Reworking a Minibinder Surface on the Regulatory Protein RecX

The most distinctive feature of this binding site is a tryptophan, exposed on a loop of the target beside a helical surface rich in lysine and glutamine. The target is the regulatory protein RecX from Cytophagales, and the sequence shown may be only one domain of it. RecX proteins are best known for modulating the recombinase RecA. The binder is a minibinder that meets the site with two helices. Every structure and every binding effect described here was computed, not measured, and any of them could be wrong.

Target sequence: MAFQYEEHKPKRLDPKVAKLKAADFCAYQERSQQEVRDKLYGYGLHHDEVEEILSDLITDNYINEERFAKAYVGGKFRIKGWGKRKILQGLKQHRISDYCMKKGFMEIDPDDYYATLMRHAEKKLPTIKAENQYTVRGKLTQHLVMKGFEGDLIRDVIEELLNSTAP

Starting binder sequence: MSRRERRKKRLRRLISEVEEIEDYVWDIYDRITQLLNDMIEIVARSGGDDDSFEIVQILLFIKEIVKIIYDILDFILKIIIEILERLMK

Folding the sequences together gives this model.
Amino acid sequence: MAFQYEEHKPKRLDPKVAKLKAADFCAYQERSQQEVRDKLYGYGLHHDEVEEILSDLITDNYINEERFAKAYVGGKFRIKGWGKRKILQGLKQHRISDYCMKKGFMEIDPDDYYATLMRHAEKKLPTIKAENQYTVRGKLTQHLVMKGFEGDLIRDVIEELLNSTAP
Amino acid sequence: MSRRERRKKRLRRLISEVEEIEDYVWDIYDRITQLLNDMIEIVARSGGDDDSFEIVQILLFIKEIVKIIYDILDFILKIIIEILERLMK
């Protein structure tokens, strides 16, 4: 242990103060319930107090799981170019419901999704050092799976890319 | 293939490798974070005594450090990619 526990005990905030600070935390940007729960525990609150404050913040619309999911999905797809499987993995870290995950994924235009997958494949293809097309397809697939894309779409993109209508 | 074209191809390959490293780093970060989330939930639900409170604070601190380490690594990898892209000019 690297802290001086014996000299100082962590301070516990009054629950009313903790709620106000948590509300400010939510006002700054969309937060998941998990993020707010961590904050409240860090303020020294007990489980029952944390869950009561969370309920209040949800009722007062400071926390909205659907808004968080939409912001998360849109951000990870637009900024990082992640496929849905990788975005889903991150949403599970935040314990987002299946319903809210579905609503979040509606933020992704299917044409933009396919185009992003194609762009990943086009960028990766010239970096592959291989003597035959079979090995090229395998390395390309592995890369695209790591980006979080679905196998059937990957196959479609690879077929289109390697069987290009250009010469 | 010209020497300039071979150099650019090697640089593109390095960029691709750095991007794959970032993917691995995120996966490790995600797995550690999930473990810490589960541990915090278990201890916090069972607790009300001083030991449980202390353990939760330690776990939250570790989680914060893990997040900081990830952010630093992600930032470094982005800088490396920027450098590699400038070398391709």
């Amino acid at each position: 242990m690297a802290f001086q526990y014996e000299e100082h005990k962590p301070k516990r905030l009054d629950p009313k103060v903790a709620k106000l600070k948590a509300a400010d935390f939510c006002a700054y940007q969309e937060r998941s319930q998990q993020e707010v729960r961590d904050k409240l525990y860090g303020y020294g609150l007990h489980h029952d107090e944390v869950e009561e404050i969370l309920s209040d913040l949800i009722t007062d619309n400071y926390i909205n799981e659907e808004r968080f999911a939409k912001a998360y999905v849109g951000g990870k797809f637009r900024i990082k170019g992640w496929g849905k499987r990788k975005i889903l993995q991150g949403l599970k870290q935040h314990r987002i419901s299946d319903y809210c995950m579905k609503k979040g994924f509606m933020e992704i235009d299917p044409d933009d999704y396919y185009a992003t997958l194609m762009r990943h494949a086009e960028k990766k293809l010239p970096t592959i050092k291989a003597e035959n097309q079979y090995t090229v397809r395998g390395k390309l697939t592995q890369h695209l799976v790591m980006k979080g894309f679905e196998g059937d779409l990957i196959r479609d993109v690879i077929e289109e890319l390697l069987n290009s209508t250009a010469p | 293939m010209s020497r300039r074209e071979r150099r650019k191809k090697r640089l593109r390959r390095l960029i691709s490798e750095v991007e794959e490293i970032e993917d691995y780093v995120w996966d490790i970060y995600d797995r550690i974070t999930q473990l810490l989330n589960d541990m915090i939930e278990i201890v916090a639900r069972s607790g009300g005594d001083d030991d449980s409170f202390e353990i939760v604070q330690i776990l939250l601190f570790i989680k914060e450090i893990v997040k900081i380490i990830y952010d630093i690594l992600d930032f470094i990898l982005k800088i490396i990619i920027e450098i590699l892209e400038r070398l391709m000019k």

The tryptophan is target residue W82. In the starting model, binder W26 on helix 1 lay against it and against the target's K86, Q89 and G90. Further along helix 1, acidic binder residues faced the target's lysines: E19 met K123, E20 met K124, and D23 met K86 and K147. Toward the other end of that helix, polar residues met the target's Q93 and R95. Helix 2 supplied V56, Q57 and L60 around the target's Y41, with K63 paired to D38. Each variant below was built on the reference, meaning the best design so far, and was compared with it.

1. The first variant carried T33A, on helix 1. In the reference, T33 packed against the target's Q93, a glutamine at the center of the site. The substitution removed a hydroxyl and a methyl group. It was predicted to be beneficial, and T33A was carried into the new reference. A33 still packed against Q93, so the modelled contacts don't explain the gain.

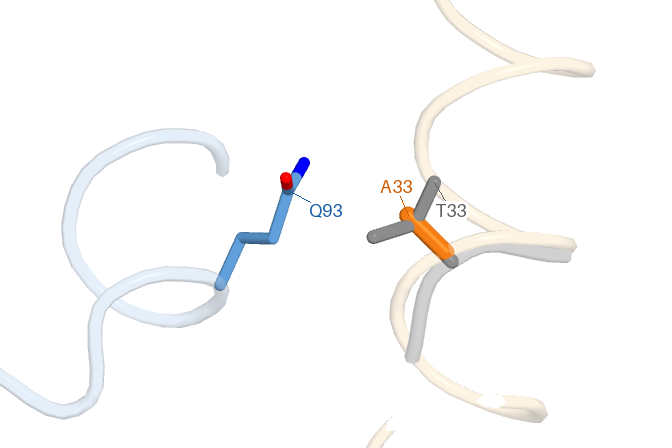
Close-up of T33A, with the old side chain in gray, the new one in orange and the target's Q93 in blue. Dashes in these pictures mark polar contacts in a single prediction; the description keeps to bonds found in a majority of the models.

2. The next variant joined E20K/Q34R, both on helix 1. E20 formed a salt bridge with the target's K124, hydrogen-bonded to H143 and packed on M146, while binder Q34 lay against Q93. Together the substitutions were predicted to be neutral, and the reference stayed. K20 held no lasting contact, probably because its positive charge does not suit a site next to K124. R34 hydrogen-bonded to the backbone of Q89, which may have offset that loss, though the pair cannot be separated.

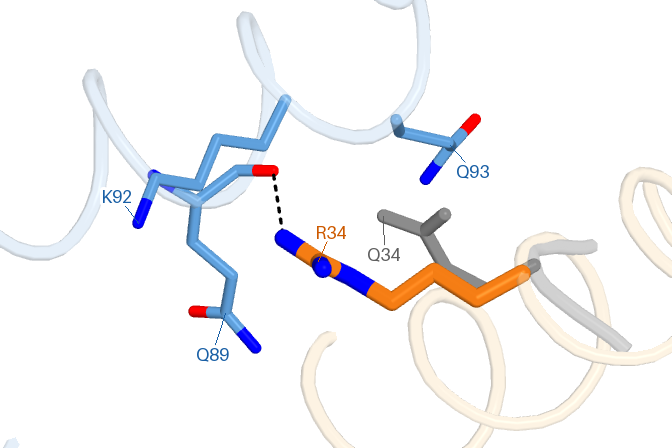
Close-up of Q34R with the target's Q89, K92 and Q93.

3. W26F replaced the large aromatic residue facing the target's W82, K86, Q89 and G90 with a smaller one. Against the reference, the variant was predicted to be deleterious, and it was dropped. F26 still reached W82, K86 and Q89 but no longer packed on G90, and the nearby binder residues E20, E22 and D23 each lost a contact. A likely reason is that phenylalanine offers less aromatic surface than tryptophan.

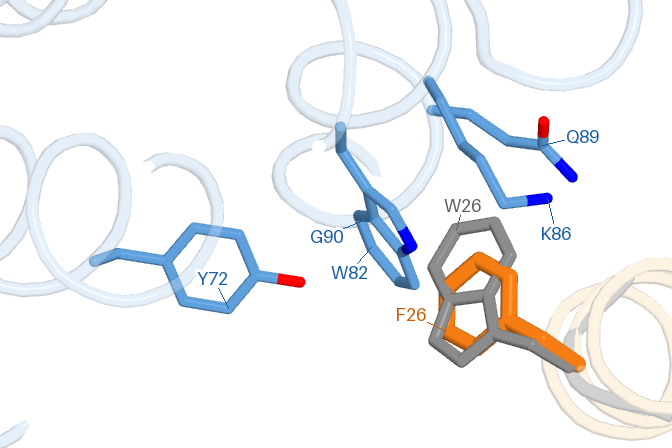
Close-up of W26F with the target's Y72, W82, K86, Q89 and G90.

4. E20D returned to the acidic position facing the target's K124, H143 and M146, this time shortening the side chain while keeping its charge. The predicted effect was neutral, so the reference was unchanged. D20 kept the salt bridge with K124 but lost its contacts with H143 and M146. The retained charge may be what mattered most here.

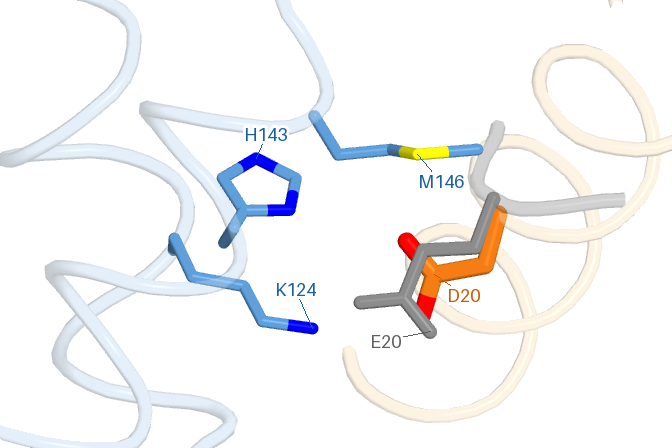
Close-up of E20D with the target's K124, H143 and M146.

5. Q34I put a greasy, branched side chain where binder Q34 had packed against the target's Q93. Measured against the reference, this variant was predicted to be neutral and was not adopted. I34 packed on Q93 just as the glutamine had. Since the old side chain made no hydrogen bond to the target in this model, little polar contact was there to lose.

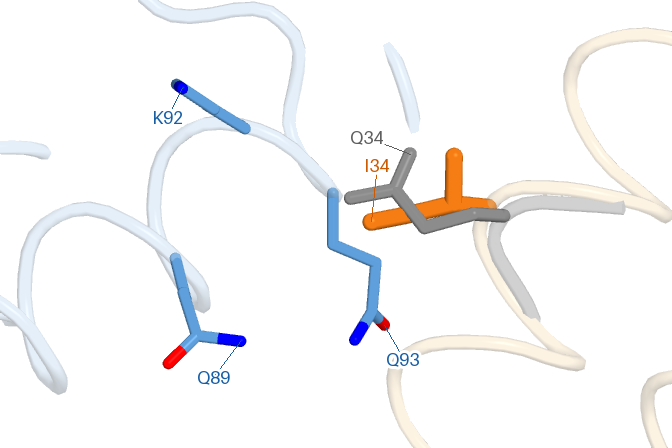
Close-up of Q34I with the target's Q89, K92 and Q93.

6. E19L/N37T changed two separate points on helix 1. E19 formed a salt bridge with the target's K123. N37 packed on the target's Q34 and hydrogen-bonded to the backbone of Q93. The combination was predicted to be deleterious, leaving the reference in place. L19 made only a marginal contact with K147, and T37 kept its packing on Q34 but not the hydrogen bond. Lost charge pairing and lost polar contact could each have contributed, and the variant does not say which weighed more.

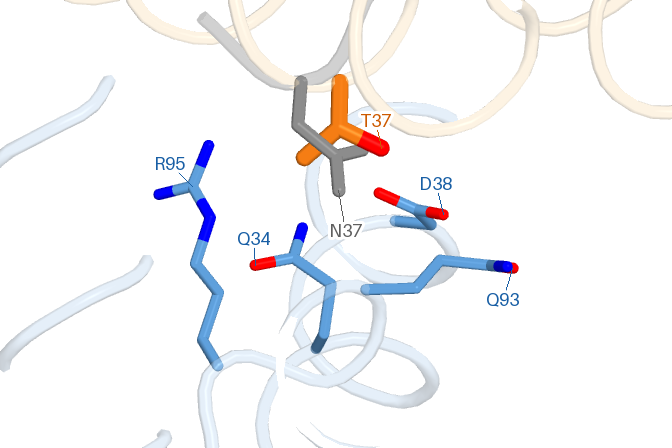
Close-up of N37T with the target's Q34, D38, Q93 and R95.

7. E22I removed a negative charge from helix 1, where E22 had formed a salt bridge with the target's K80. The result was predicted to be neutral, and the reference did not change. I22 found no stable partner on the target, and binder D74 on helix 2 lost its own salt bridge with K80. This suggests that pairing with K80 added little to the predicted binding.

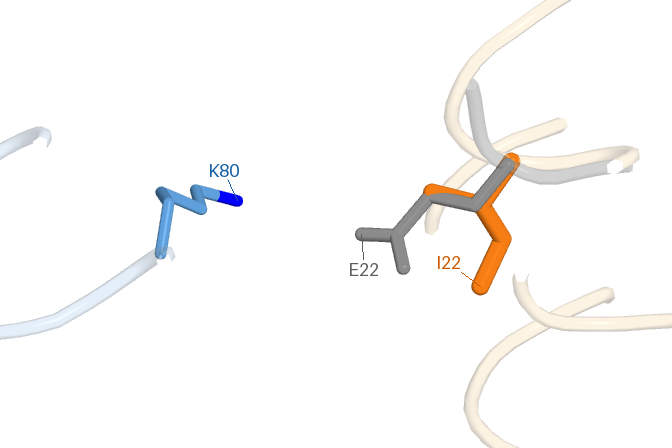
Close-up of E22I with the target's K80.

8. V56Y/Q57I altered neighboring residues on helix 2. V56 packed on the target's Y41, and Q57 hydrogen-bonded to the backbone of that same tyrosine. As a pair, the substitutions were predicted to be deleterious relative to the reference and were set aside. Y56 still packed on Y41, but I57 only grazed it and, having no polar group in its side chain, could not replace the hydrogen bond. That loss is a plausible cause, although the bulkier Y56 may have contributed.

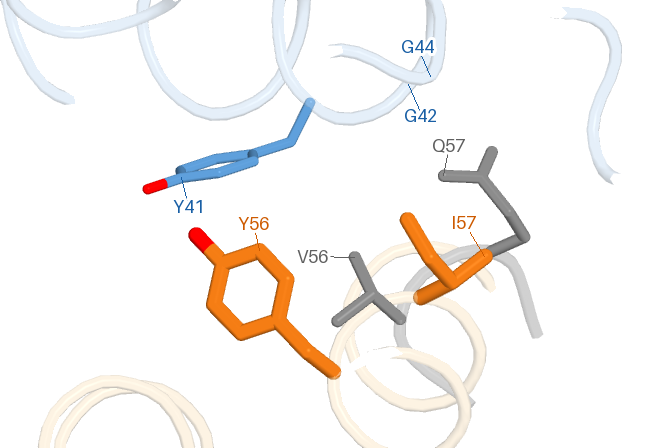
Close-up of V56Y and Q57I with the target's Y41, G42 and G44.

9. D30N/M88K paired a substitution in the interface with one outside it. D30, on helix 1, hydrogen-bonded to the target's Q89 and Q93; M88, near the end of helix 2, touched nothing on the target. This variant was predicted to be beneficial and became the new reference. N30 kept its bond to Q93 and now bonded to the backbone of Q89, while K88 remained free of the target. An uncharged amide may suit these glutamines better than a carboxylate, but M88K was never tested apart from it.

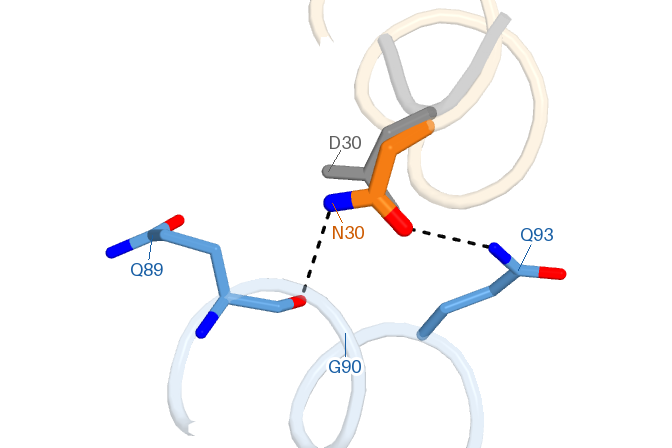
Close-up of D30N with the target's Q89, G90 and Q93.

10. S16E/W26D, both on helix 1, introduced two acidic residues. S16 hydrogen-bonded to the target's K124 and packed on T127; W26 covered W82, K86, Q89 and G90. Compared with the new reference, the variant was predicted to be deleterious and went no further. D26 gained salt bridges with K80 and K86, and E16 packed on K123, K124 and T127. The new charge pairs probably did not make up for the lost aromatic surface, though S16E may also have played a part.

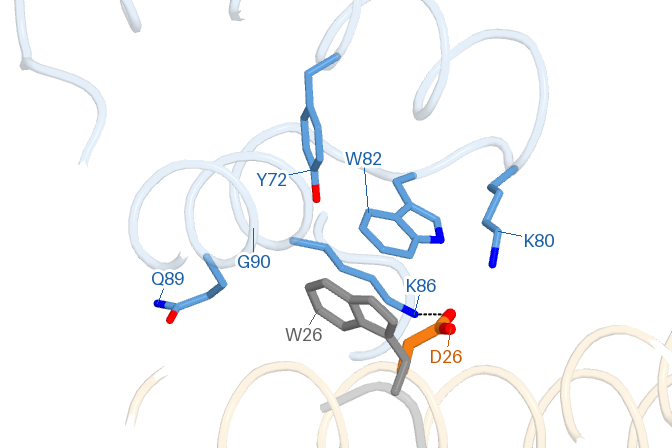
Close-up of W26D with the target's Y72, K80, W82, K86, Q89 and G90.

11. N37T/L60I brought threonine back to position 37, now with a change on helix 2. N37 packed on the target's Q34 and hydrogen-bonded to the backbone of Q93, and its own backbone bonded to R95. L60 packed on the target's D38 and Y41. The pair was predicted to be strongly deleterious, so the reference held. The model gave no trustworthy placement of the binder, so there are no new contacts to interpret and no way to divide the blame.

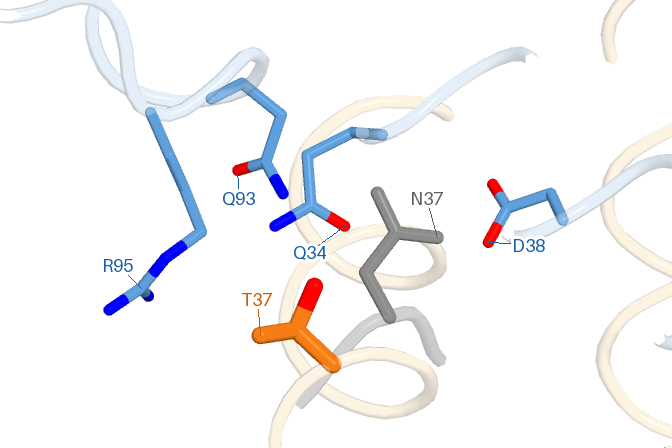
Close-up of N37T with the target's Q34, D38, Q93 and R95.

12. D27Y/G48Y placed tyrosines at two positions with no stable target contact in the reference: D27 on helix 1 and G48 in the loop between the helices. The variant was predicted to be beneficial, and both substitutions were carried forward. Y27 packed on the target's K86 and M146 and hydrogen-bonded to the backbone of M146. Y48 packed on H46 and D48 and hydrogen-bonded to D48. Tyrosine's mix of aromatic surface and a polar hydroxyl plausibly helped, but the two gains were not separated.

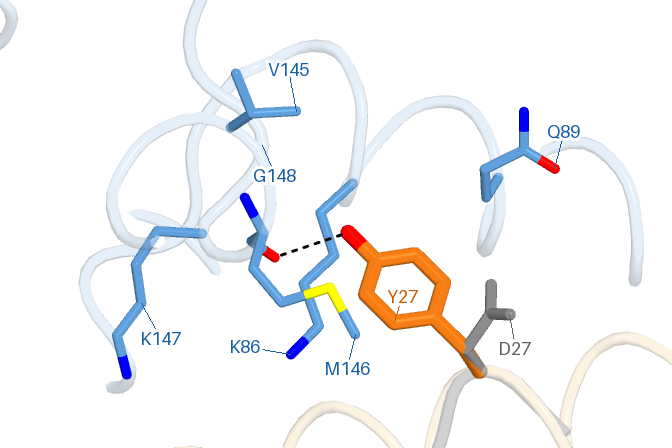
Close-up of D27Y with the target's K86, Q89, V145, M146, K147 and G148.

13. I40Y/Y48H tested another tyrosine on helix 1 while replacing the one just added to the loop. I40 packed on the target's Y41; Y48 touched H46 and D48. The outcome was predicted to be deleterious, and the reference kept both original residues. Y40 packed on R37, D38 and Y41 and hydrogen-bonded to D38, but H48 lost its target contacts. The whole binder also shifted, and E19 lost its salt bridge with K123. With so much moving at once, no single cause stands out.

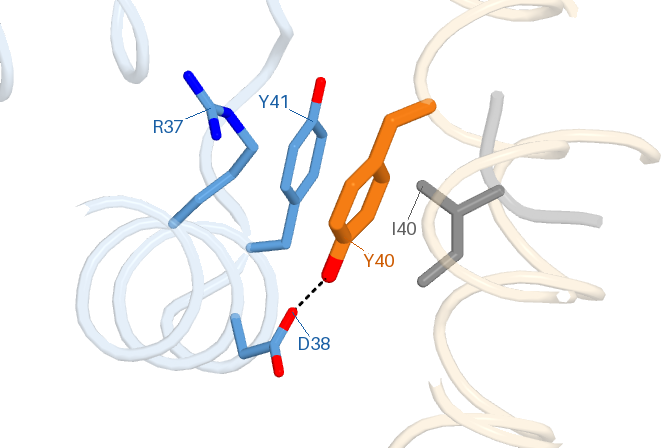
Close-up of I40Y with the target's R37, D38 and Y41, the old binder laid onto the new pose.

14. E41R/F53Y reversed a charge on helix 1 and added a hydroxyl on helix 2. E41 made only slight contact with the target's R95, while F53 packed on G44 and H46. The pair was predicted to be neutral against the reference and was not kept. R41 sat close to R95, an unfavorable meeting of like charges. Y53 packed on K9, P10 and G44 and hydrogen-bonded to the backbone of P10, which may have balanced it.

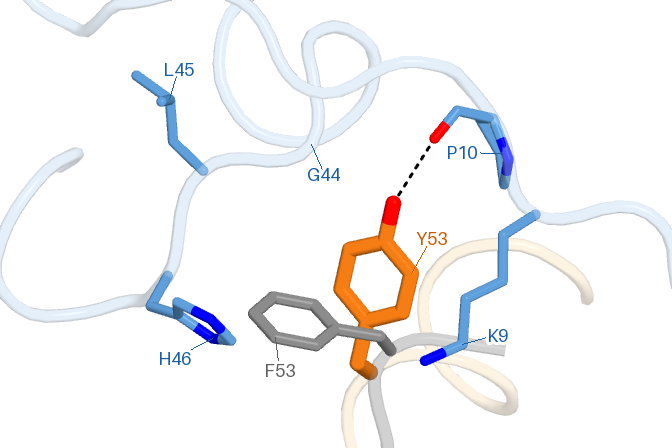
Close-up of F53Y with the target's K9, P10, G44, L45 and H46.

15. E20D/A44L combined the shorter acid at position 20 with a larger greasy residue farther along helix 1. E20 had its salt bridge with the target's K124 and contacts with H143; A44 packed on Y41. The prediction was again neutral, and the reference stood. D20 kept both the salt bridge and the hydrogen bond to H143, and L44 still packed on Y41. With the main contacts at both positions preserved, a small effect is unsurprising.

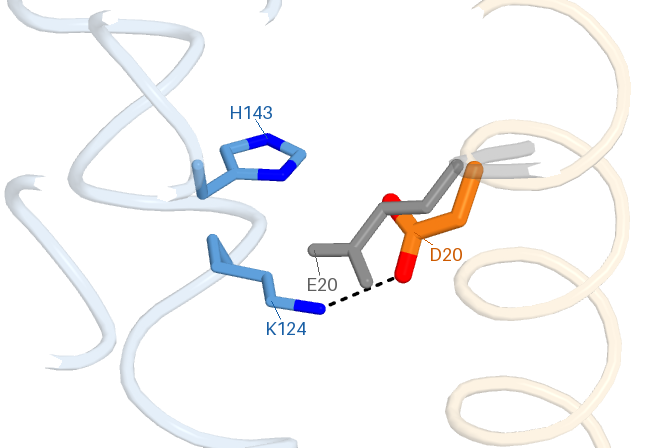
Close-up of E20D with the target's K124 and H143.

16. D38G stripped away the side chain of binder D38, which had formed a salt bridge with the target's R95 from helix 1. Even so, the variant was predicted to be neutral, and it did not replace the reference. G38 was left with only a faint contact to R95. The salt bridge may have contributed little, perhaps because charged groups also interact well with water.

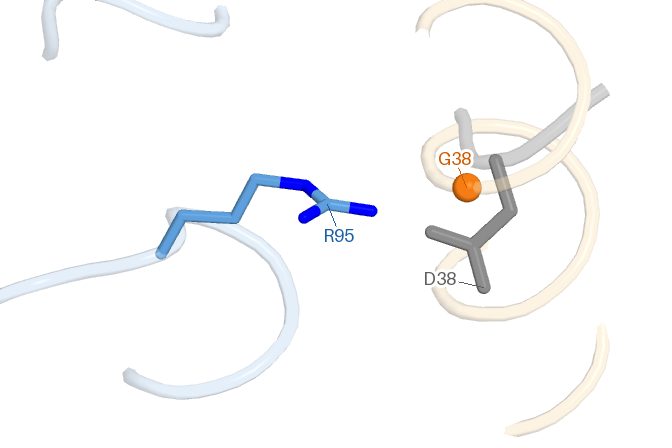
Close-up of D38G with the target's R95.

17. W26F/Q34M revisited the aromatic position alongside another change at position 34. W26 packed on the target's W82, K86, Q89 and G90; binder Q34 packed on K92 and Q93 and hydrogen-bonded to the backbone of Q89. This time the variant was predicted to be neutral, so the reference was retained. F26 kept W82 and K86, M34 kept K92 and Q93, and Y27 now packed on Q89. That added aromatic contact, or M34, may have cushioned the loss of tryptophan.

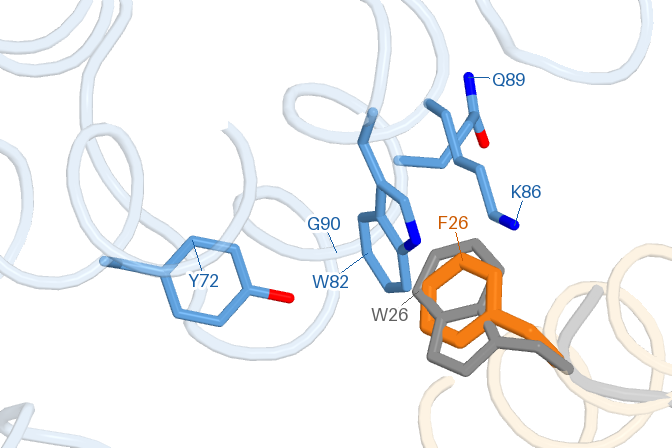
Close-up of W26F with the target's Y72, W82, K86, Q89 and G90.

18. D50Y put an aromatic residue near the start of helix 2, where D50 had no stable contact with the target. The substitution was predicted to be neutral and was not carried forward. Y50 packed on the target's H8, while F53 lost its packing on H46. One contact may simply have been traded for another.

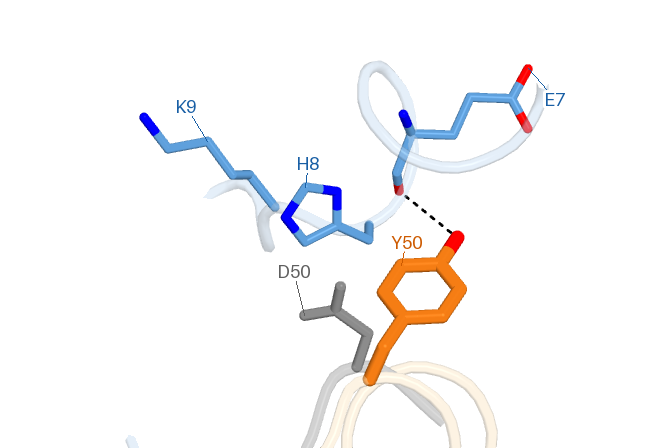
Close-up of D50Y with the target's E7, H8 and K9.

The overall best design was therefore the reference set by D27Y/G48Y, which also carried T33A and D30N/M88K. It was predicted to be far better than the starting design.

Final binder sequence: MSRRERRKKRLRRLISEVEEIEDYVWYIYNRIAQLLNDMIEIVARSGYDDDSFEIVQILLFIKEIVKIIYDILDFILKIIIEILERLKK

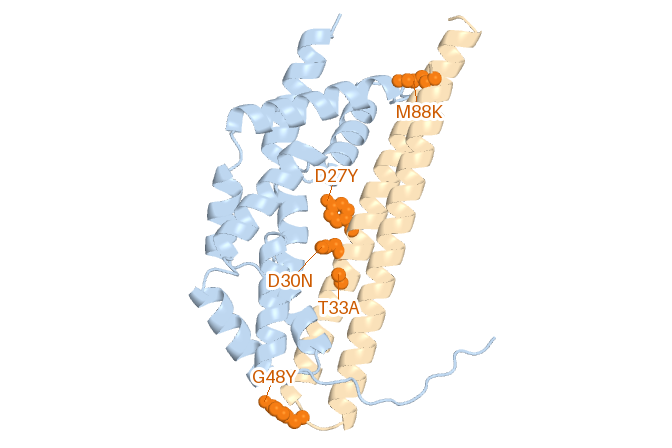
The whole final complex, with the target in pale blue, the binder in pale orange and the side chains that differ from the start shown as orange spheres.

What does this target want from a binder? Around W82, K86, Q89 and G90, the predictions favor a broad aromatic residue at position 26. Tryptophan is the safest choice: phenylalanine was deleterious alone but neutral beside Q34M in a later background, and aspartate appeared only in a losing pair. Next to it, tyrosine at position 27 can reach K86 and M146, and tyrosine at 48 can reach H46 and D48. Those two arrived together, so their shares are unknown, though losing Y48 coincided with a worse prediction when I40Y was also present.

Over the target's central glutamines, the predictions favor a small residue at 33 and are consistent with a neutral amide at 30, with the caution that D30N came with M88K. Position 34 tolerated several kinds of side chain. Asparagine at 37 is best left alone, since both variants with threonine there did worse, though each carried a second change.

Toward K123 and K124, acidic residues at 19 and 20 suit the lysines. Position 20 accepted either acid, and even lysine was neutral when paired with Q34R, so that preference is mild. Salt bridges to K80 and R95 look expendable, as E22I and D38G showed. On helix 2, Q57 and L60 around Y41 deserve caution, because the pairs that changed them did worse.

The broad lesson is to avoid giving up aromatic cover near W82 for charge, and to avoid assuming that every new contact helps. In these predictions, added contacts often left the outcome unchanged.